Researcher: The target is a P27 family phage terminase small subunit from Corynebacterium, or possibly one domain of it. The binder is an antibody Fv.

Target sequence: MTLDELEEGLADGRELNEFDARAVKIVAQLIGRVREARMIIAEEGPVAAKESGEPIEHPAVKVERMASAEIRGWIKERPDLFGQRSHASKEDSGPKGDKFGGFKLVN

Starting design: VH: QVQLVQSGAEVKKPGASVKVSCKASGYTFDSYFINWVRQAPGQGLEWMGEIIPGFGFTYYDEKFQGRVTMTRDTSISTAYMELSRLRSDDTAVYYCARKYLGDDSPEDYWGQGTTVTVSS VL: DIQMTQSPSFLSASVGDRVTITCRASQSISSDLAWYQQKPEKAPKRLIYKASNLDSGVPSRFSGSGSGTEFTLTISSLQPEDFATYYCQQDGDYPFTFGQGTKLEIK

In silico complex, binder last:
Amino acid sequence: MTLDELEEGLADGRELNEFDARAVKIVAQLIGRVREARMIIAEEGPVAAKESGEPIEHPAVKVERMASAEIRGWIKERPDLFGQRSHASKEDSGPKGDKFGGFKLVN
Amino acid sequence: QVQLVQSGAEVKKPGASVKVSCKASGYTFDSYFINWVRQAPGQGLEWMGEIIPGFGFTYYDEKFQGRVTMTRDTSISTAYMELSRLRSDDTAVYYCARKYLGDDSPEDYWGQGTTVTVSS
Amino acid sequence: DIQMTQSPSFLSASVGDRVTITCRASQSISSDLAWYQQKPEKAPKRLIYKASNLDSGVPSRFSGSGSGTEFTLTISSLQPEDFATYYCQQDGDYPFTFGQGTKLEIK
């Protein structure tokens, strides 16, 4: 899923002011970052090695955790923008996971 | 009245998968995080991960990365937790719990729990 | 991960006693700590959120205090229905870890 598709999904058909549009772009970029980190972890595992052979947490694990926490922070600060969908009651929203990217945002 | 009603008990063999459902009622489903917590027999509580409403974003404890998938179906206000490649030490009661999206909430609601037994 | 360590692991007390349970975090969690009560074969019930705020319907004999790395749950006058297992949980940083629990038994 492209960054533009993520932004469009987050905007949810609303006409956003400049600040809210910037917030949507930031969160879309964070989602993309999490998606990429999860793909790396799936391919390489959560443990990596230093040049010495010493095991360490894979750097992608920290990227995923920090970006996910930042997304959670945005949702808590702006539940009007990122929590509740604007265009329908909850029964109209259906499975949505596929709209938000390859790491399978919820169906 | 707010309720979280979970699916029934499951008995599984090692290597199988289990999918537990958590049906919410009495509130706006998208306004709350859903957390999954498990408890092995005679043991403490273990946080597994959460799903963030609105767009279904998830965060999992590293311990379960690659084995757990948390999803939701907003049309029926239901959250799901699927755990794959089950082992005997995955035997536990699995709970769903809702958490408010804002900073302060004086109310806490949990499902009744789903017992998953993994034995050969 | 932030480790949460409770003490004591077991506590025997009589009705009417004042009981104190402590919880230590391996790093500062500000005031992002909750206390839970769990009775046999029941789901946990949150008593305290944000270290010191009483949940709705929780008796005033329960109180929480602390910030940073050291937290306490106090029951000022133990009642028969208070015999249960108590857990702390930090909810400031992913993953949201629980303490190992404190089992409170009747003497």

Where is the site?

Modeller: Mostly along a helical stretch carrying Ser68, Ile71, Arg72 and Ile75, with Leu10 and Arg38 nearby. Target residues have no prefix; H: and L: mark the binder's heavy and light chains, each numbered sequentially rather than by an antibody scheme. All structures and outcomes here are predictions, with no measured affinities behind them.

Researcher: Round one is H:p.Thr58Glu + L:p.Phe96Glu. Keep or toss?

Modeller: Toss; predicted binding worsens. In the starting design, H:Thr58 in CDR-H2 hydrogen-bonds to Arg38, and L:Phe96 in CDR-L3 rests against Arg72. Glutamates might seem natural partners for arginines, but the variant cannot be placed reliably on the target, and neither edit can be blamed alone.

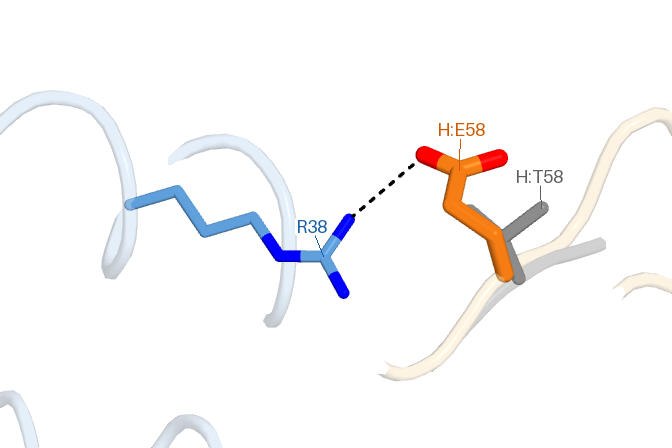
H:p.Thr58Glu beside Arg38, with the old side chain gray, the new one orange and the target blue. These views use one predicted model apiece and draw its polar contacts as dashes; only those that persist from model to model count as bonds in the text.

Researcher: Does H:p.Leu101Tyr + L:p.Phe96Tyr strengthen or weaken the complex?

Modeller: Weakens it greatly, in the prediction. H:Leu101 in CDR-H3 only grazes Lys76, while L:Phe96 meets Arg72. Both edits add bulk and a hydroxyl, which may be hard to accommodate, though no dependable structure emerges to show it.

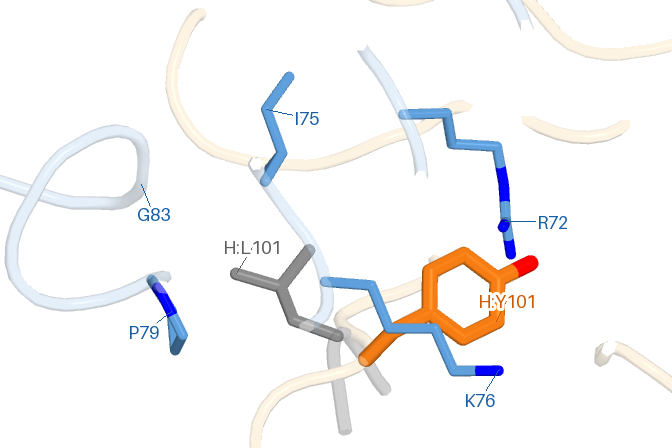
H:p.Leu101Tyr with target residues Ile75, Lys76 and Pro79.

Researcher: Does binding get worse or better with H:p.Glu50Trp + H:p.Leu101Ile?

Modeller: Much worse is the expectation. H:Glu50 forms a salt bridge with Arg72, which bulky, neutral tryptophan cannot make. That seems a likelier cause than reshaping H:Leu101 near Lys76, but the edits come together and the new contacts are uncertain.

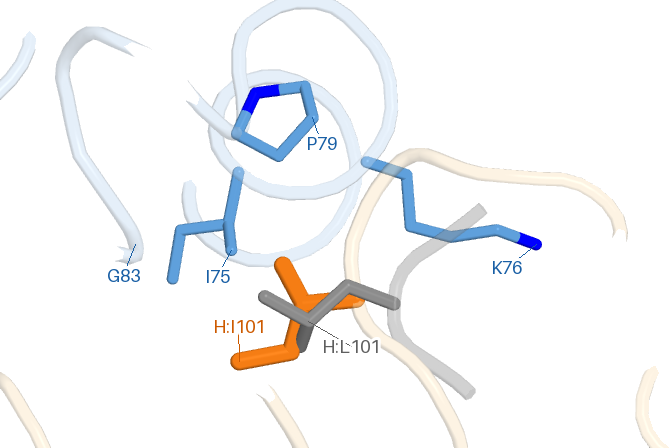
H:p.Leu101Ile, overlaid on the earlier pose, with Ile75, Lys76 and Pro79.

Researcher: H:p.Thr28Leu alone: keep or toss?

Modeller: Toss; computed binding falls sharply. This swaps a small polar side chain in CDR-H1 for a greasy one, and the complex loses its well-defined arrangement. H:Thr28 has no consistent target contact, so the contacts do not explain the loss.

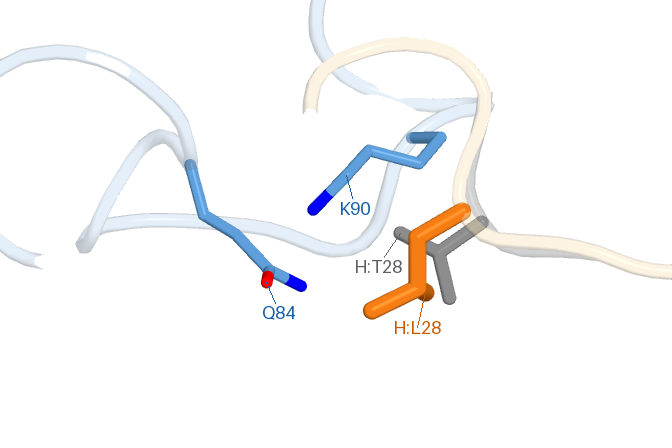
H:p.Thr28Leu, overlaid on the earlier pose, with Gln84 and Lys90.

Researcher: Does H:p.Thr58Pro strengthen or weaken the complex?

Modeller: Weakens it severely, as modelled. H:Thr58 holds Arg38 through hydrogen bonds from both backbone and side chain. Proline removes the hydroxyl and constrains the backbone, perhaps turning it away from Arg38. The variant has no trustworthy placement to confirm that.

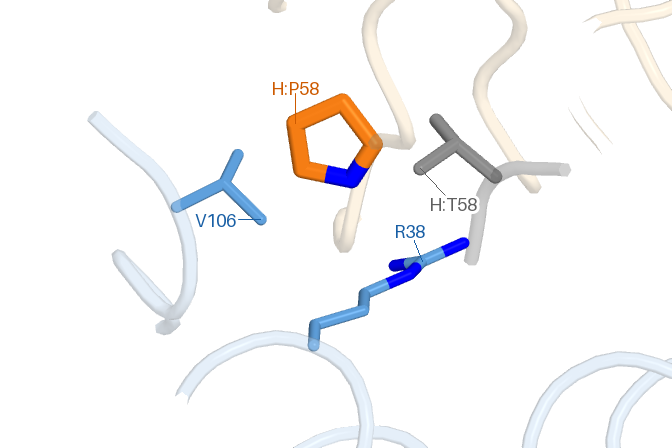
H:p.Thr58Pro with target residues Arg38 and Val106.

Researcher: Is binding worse or better with H:p.Leu101Lys + L:p.Tyr94Arg?

Modeller: Far worse, by prediction. L:Tyr94 lies against Ser68, Ala69 and Arg72, and H:Leu101 sits near Lys76. Both edits bring positive charge toward an already positive surface, so repulsion is plausible, although the new geometry is unresolved.

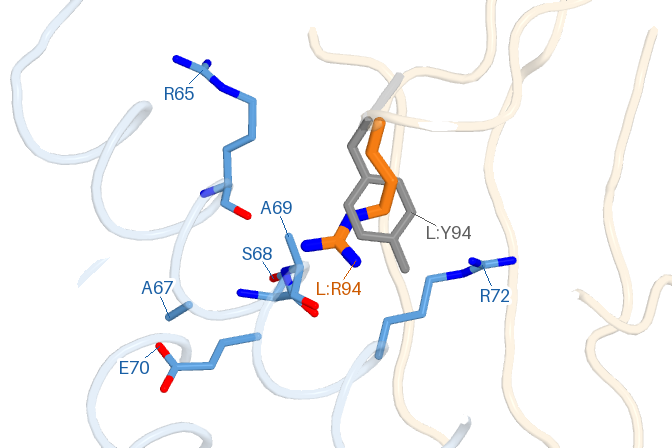
L:p.Tyr94Arg, overlaid on the earlier pose, with Ser68, Ala69 and Arg72.

Researcher: Keep or toss H:p.Phe33Glu + H:p.Thr58Tyr?

Modeller: Toss; modelled binding worsens greatly. H:Phe33 covers Arg72 and Ile75, and glutamate probably makes a poor partner for that isoleucine. Tyrosine meanwhile puts a large ring where threonine bonds to Arg38. No convincing complex forms, and either edit could be responsible.

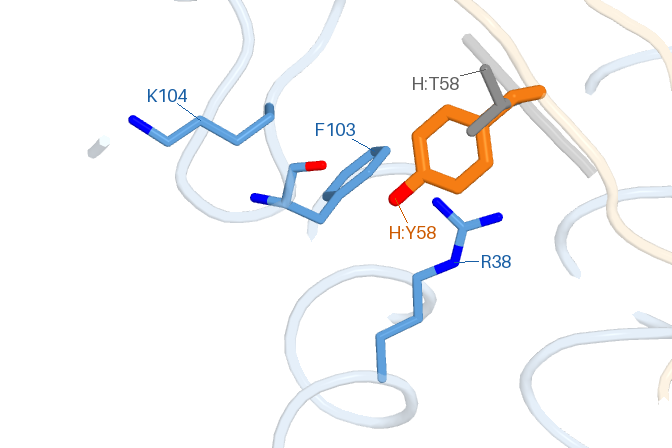
H:p.Thr58Tyr, overlaid on the earlier pose, with Arg38, Phe103 and Lys104.

Researcher: Does H:p.Ile51Phe strengthen or weaken the complex?

Modeller: It is predicted to weaken it. H:Ile51 makes no lasting target contact, and the variant's position is uncertain. The larger ring might disturb CDR-H2, whose neighbouring H:Glu50 and H:Ile52 touch Arg72 and Ile75, but that is inference.

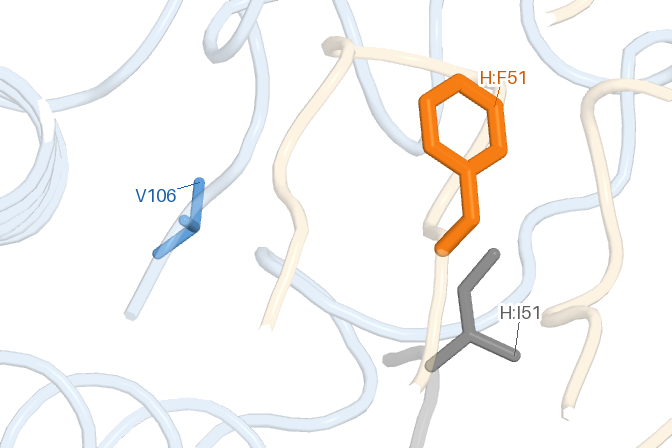
H:p.Ile51Phe with target residue Val106.

Researcher: Worse or better with H:p.Glu50Gln + L:p.Phe96Trp?

Modeller: Much worse, as computed. Both original residues touch Arg72. Glutamine keeps glutamate's shape but lacks the charge for a salt bridge, while tryptophan enlarges the ring. Either could upset the fit around Arg72; the variant gives no reliable contacts to distinguish them.

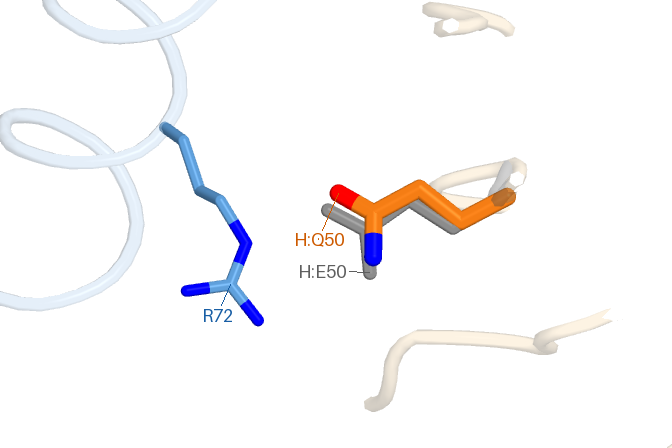
H:p.Glu50Gln, overlaid on the earlier pose, with Arg72.

Researcher: H:p.Asp30Ala + H:p.Glu50Leu: keep or toss?

Modeller: Toss; expected binding drops steeply. H:Asp30 just brushes Gly83 and Arg85, whereas H:Glu50 pairs with Arg72. Both charges disappear, and no clear binding arrangement remains. Losing the salt bridge is again a plausible cause, though it is not isolated.

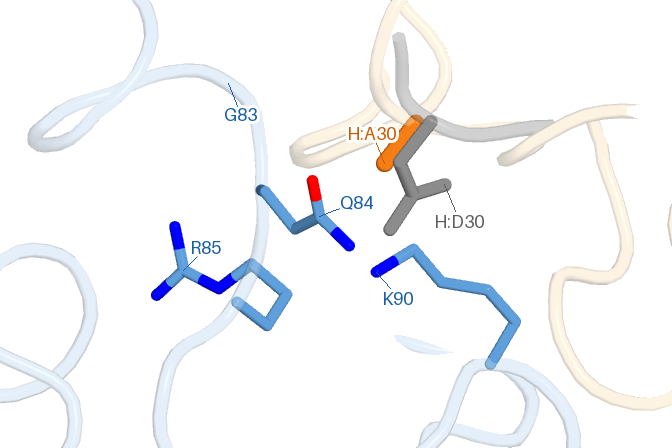
H:p.Asp30Ala, overlaid on the earlier pose, with Gly83, Gln84 and Arg85.

Researcher: Does H:p.Asp30Ile by itself strengthen or weaken the complex?

Modeller: Weakens it markedly, according to the prediction. Aspartate's light contacts with Gly83 and Arg85 give way to an ill-defined complex. Exposed backbone and an arginine offer polar partners, which may suit a hydrocarbon side chain poorly. The starting design remains the running best.

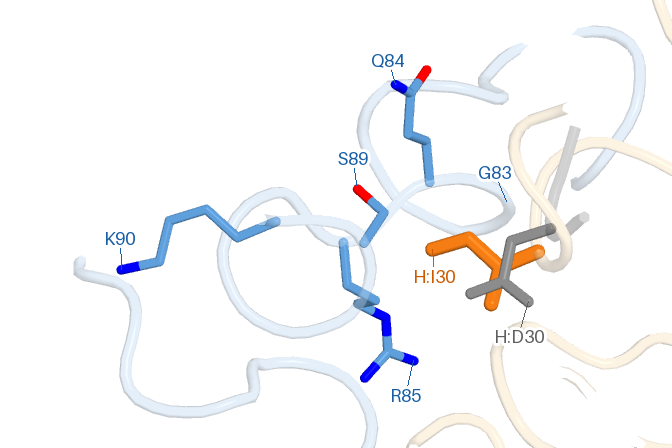
H:p.Asp30Ile with target residues Gly83, Gln84 and Arg85.

Researcher: Does binding get worse or better with H:p.Asp30Thr + H:p.Phe55Ile?

Modeller: Better, by prediction, so both edits enter the running best. H:Thr30 hydrogen-bonds to the Gly83 backbone and leans on Arg85, where aspartate hardly makes contact. H:Ile55 keeps phenylalanine's hydrophobic contacts with Leu10 and Ile75 but loses Phe82. The binder shifts, and the H:Gly54 backbone gains a hydrogen bond to Arg85. Threonine is branched like isoleucine but has a hydroxyl, which may matter at H:30; the two edits' contributions cannot be separated.

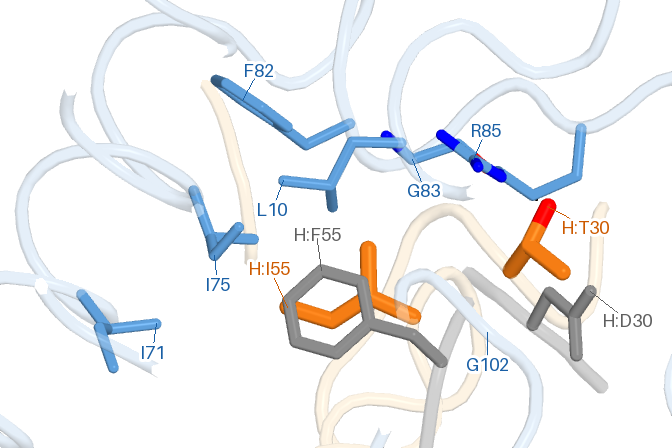
H:p.Asp30Thr + H:p.Phe55Ile with Leu10, Ile75, Phe82, Gly83 and Arg85.

Researcher: On that background, keep or toss H:p.Tyr59Asn + L:p.Tyr94Phe?

Modeller: Toss; predicted binding is far weaker. H:Tyr59 lies along Arg65 and Ser68, and L:Tyr94 along Ser68, Ala69 and Arg72. One edit removes a ring and the other a hydroxyl, possibly reducing coverage of the helix. The variant cannot be positioned with confidence.

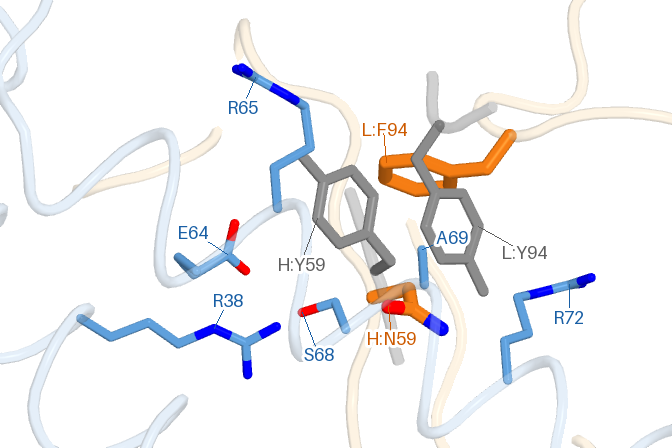
H:p.Tyr59Asn + L:p.Tyr94Phe with Arg65, Ser68, Ala69 and Arg72.

Researcher: Does H:p.Gly54Asn strengthen or weaken the complex?

Modeller: Weakens it, as modelled. Glycine's backbone bond to Arg85 is exchanged for an asparagine hydrogen bond to the Phe82 backbone. The binder moves, and H:Thr30 loses its bond to Gly83, H:Phe33 its contact with Lys76, and H:Leu101 its contact with Pro79. The new bond apparently fails to repay those losses.

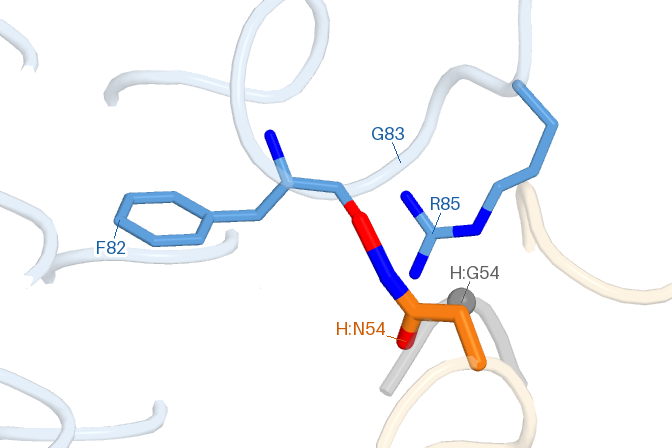
H:p.Gly54Asn with target residues Phe82, Gly83 and Arg85.

Researcher: Is H:p.Phe33Tyr + H:p.Leu101Ser worse or better for binding?

Modeller: It is expected to be much worse. In the running best, H:Phe33 touches Arg72, Ile75 and Lys76, while H:Leu101 meets Ile75 and Pro79. Adding a hydroxyl to one and shrinking the other to polar serine may spoil the hydrophobic fit around Ile75, though the resulting contacts are unknown.

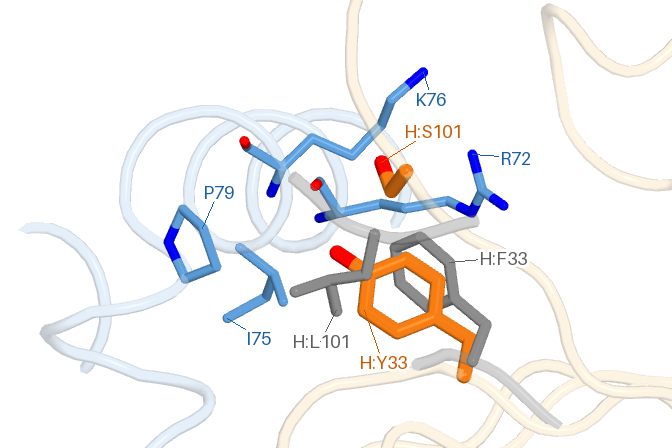
H:p.Phe33Tyr + H:p.Leu101Ser, overlaid on the earlier pose, with Arg72, Ile75, Lys76 and Pro79.

Researcher: H:p.Gly102Tyr: keep or toss?

Modeller: Keep; computed binding improves, and the edit joins the running best. Glycine in this CDR-H3 position skims Lys76 and Pro79, and tyrosine only skims Lys76, so direct contacts explain little. The binder shifts, and replacing flexible glycine might steady the loop.

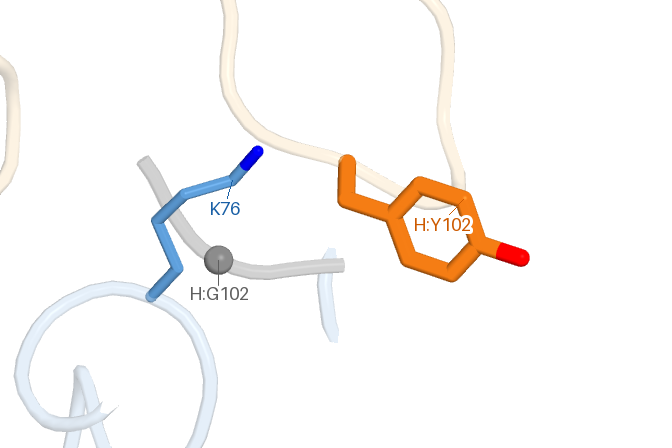
H:p.Gly102Tyr beside Lys76, with the old binder overlaid on the new pose.

Researcher: Does H:p.Thr58Glu + H:p.Tyr59Ser strengthen or weaken the complex?

Modeller: Weakens it greatly, in the prediction. H:Glu58 retains the backbone bond to Arg38 and adds a salt bridge, and H:Ser59 hydrogen-bonds to Arg72. But tyrosine's packing against Glu64, Arg65 and Ser68 is gone, and the binder sits differently. The added polar contacts may be unable to replace that broad aromatic surface.

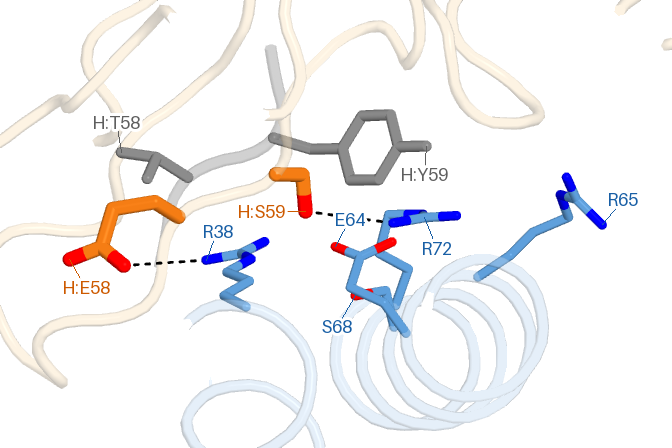
H:p.Thr58Glu + H:p.Tyr59Ser with Arg38, Glu64, Arg65, Ser68 and Arg72.

Researcher: Does binding get worse or better with H:p.Thr58Ala + H:p.Tyr100Asp?

Modeller: Far better, as predicted, and both edits are kept. H:Ala58 preserves the backbone bond to Arg38, which needs no threonine hydroxyl. Neither tyrosine nor aspartate at H:100 touches the target consistently. As the binder shifts, framework residues gain contacts: H:Glu62 with Pro46 and Val61, and H:Gln65 with Arg38. Alanine may allow a closer approach, or aspartate may complement the site's positive charge; neither earns the credit alone.

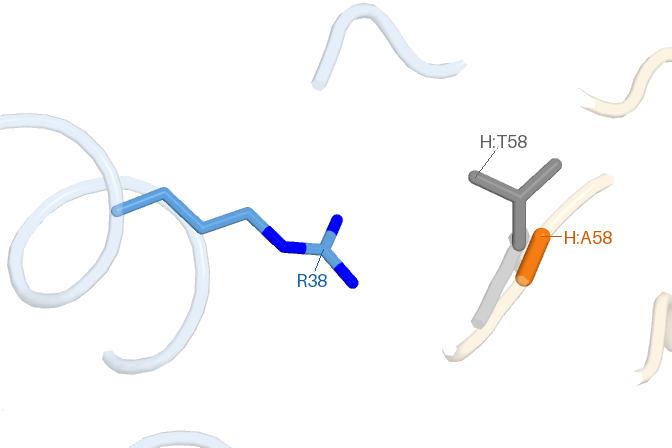
H:p.Thr58Ala with target residue Arg38.

Researcher: Which design ranks highest overall?

Modeller: The one carrying H:p.Asp30Thr + H:p.Phe55Ile + H:p.Thr58Ala + H:p.Tyr100Asp + H:p.Gly102Tyr. It is predicted to bind far better than the start, with a confidently modelled interface.

Its sequence: VH: QVQLVQSGAEVKKPGASVKVSCKASGYTFTSYFINWVRQAPGQGLEWMGEIIPGIGFAYYDEKFQGRVTMTRDTSISTAYMELSRLRSDDTAVYYCARKDLYDDSPEDYWGQGTTVTVSS VL: DIQMTQSPSFLSASVGDRVTITCRASQSISSDLAWYQQKPEKAPKRLIYKASNLDSGVPSRFSGSGSGTEFTLTISSLQPEDFATYYCQQDGDYPFTFGQGTKLEIK

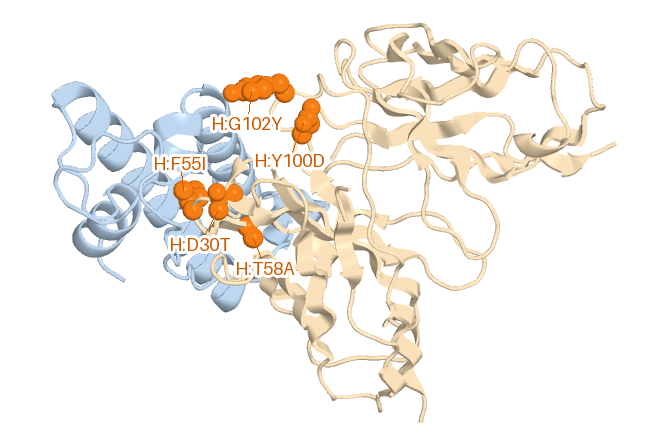
The whole final complex, with the target pale blue, the binder pale orange and side chains that differ from the start as orange spheres.

Researcher: What does this target want from a binder?

Modeller: The predictions favor an acid surrounded by aromatic rings at Arg72: H:Glu50 with H:Phe33, L:Tyr94 and L:Phe96. Beside it, they favor hydrophobic cover for Ile75 from H:Phe33, H:Ile52 and H:Ile55, the last also reaching Leu10 and Phe82 in the final complex. The rings of H:Phe57 and H:Tyr59 extend that cover along the helix around Ser68.

At the edges, they favor small residues that make hydrogen bonds: H:Thr30 to Gly83, and the backbones of H:Gly54 to Arg85 and H:Ala58 to Arg38. In CDR-H3 they favor H:Tyr102, which ends up resting on Lys76 and bonding to its backbone.

Single edits argue against leucine at H:28, isoleucine at H:30, phenylalanine at H:51, asparagine at H:54 and proline at H:58. Less certainly, because the evidence comes from paired edits, the predictions favor keeping the charge at H:50, leucine at H:101 and the existing interface rings, and avoiding added positive charge opposite Arg72 and Lys76.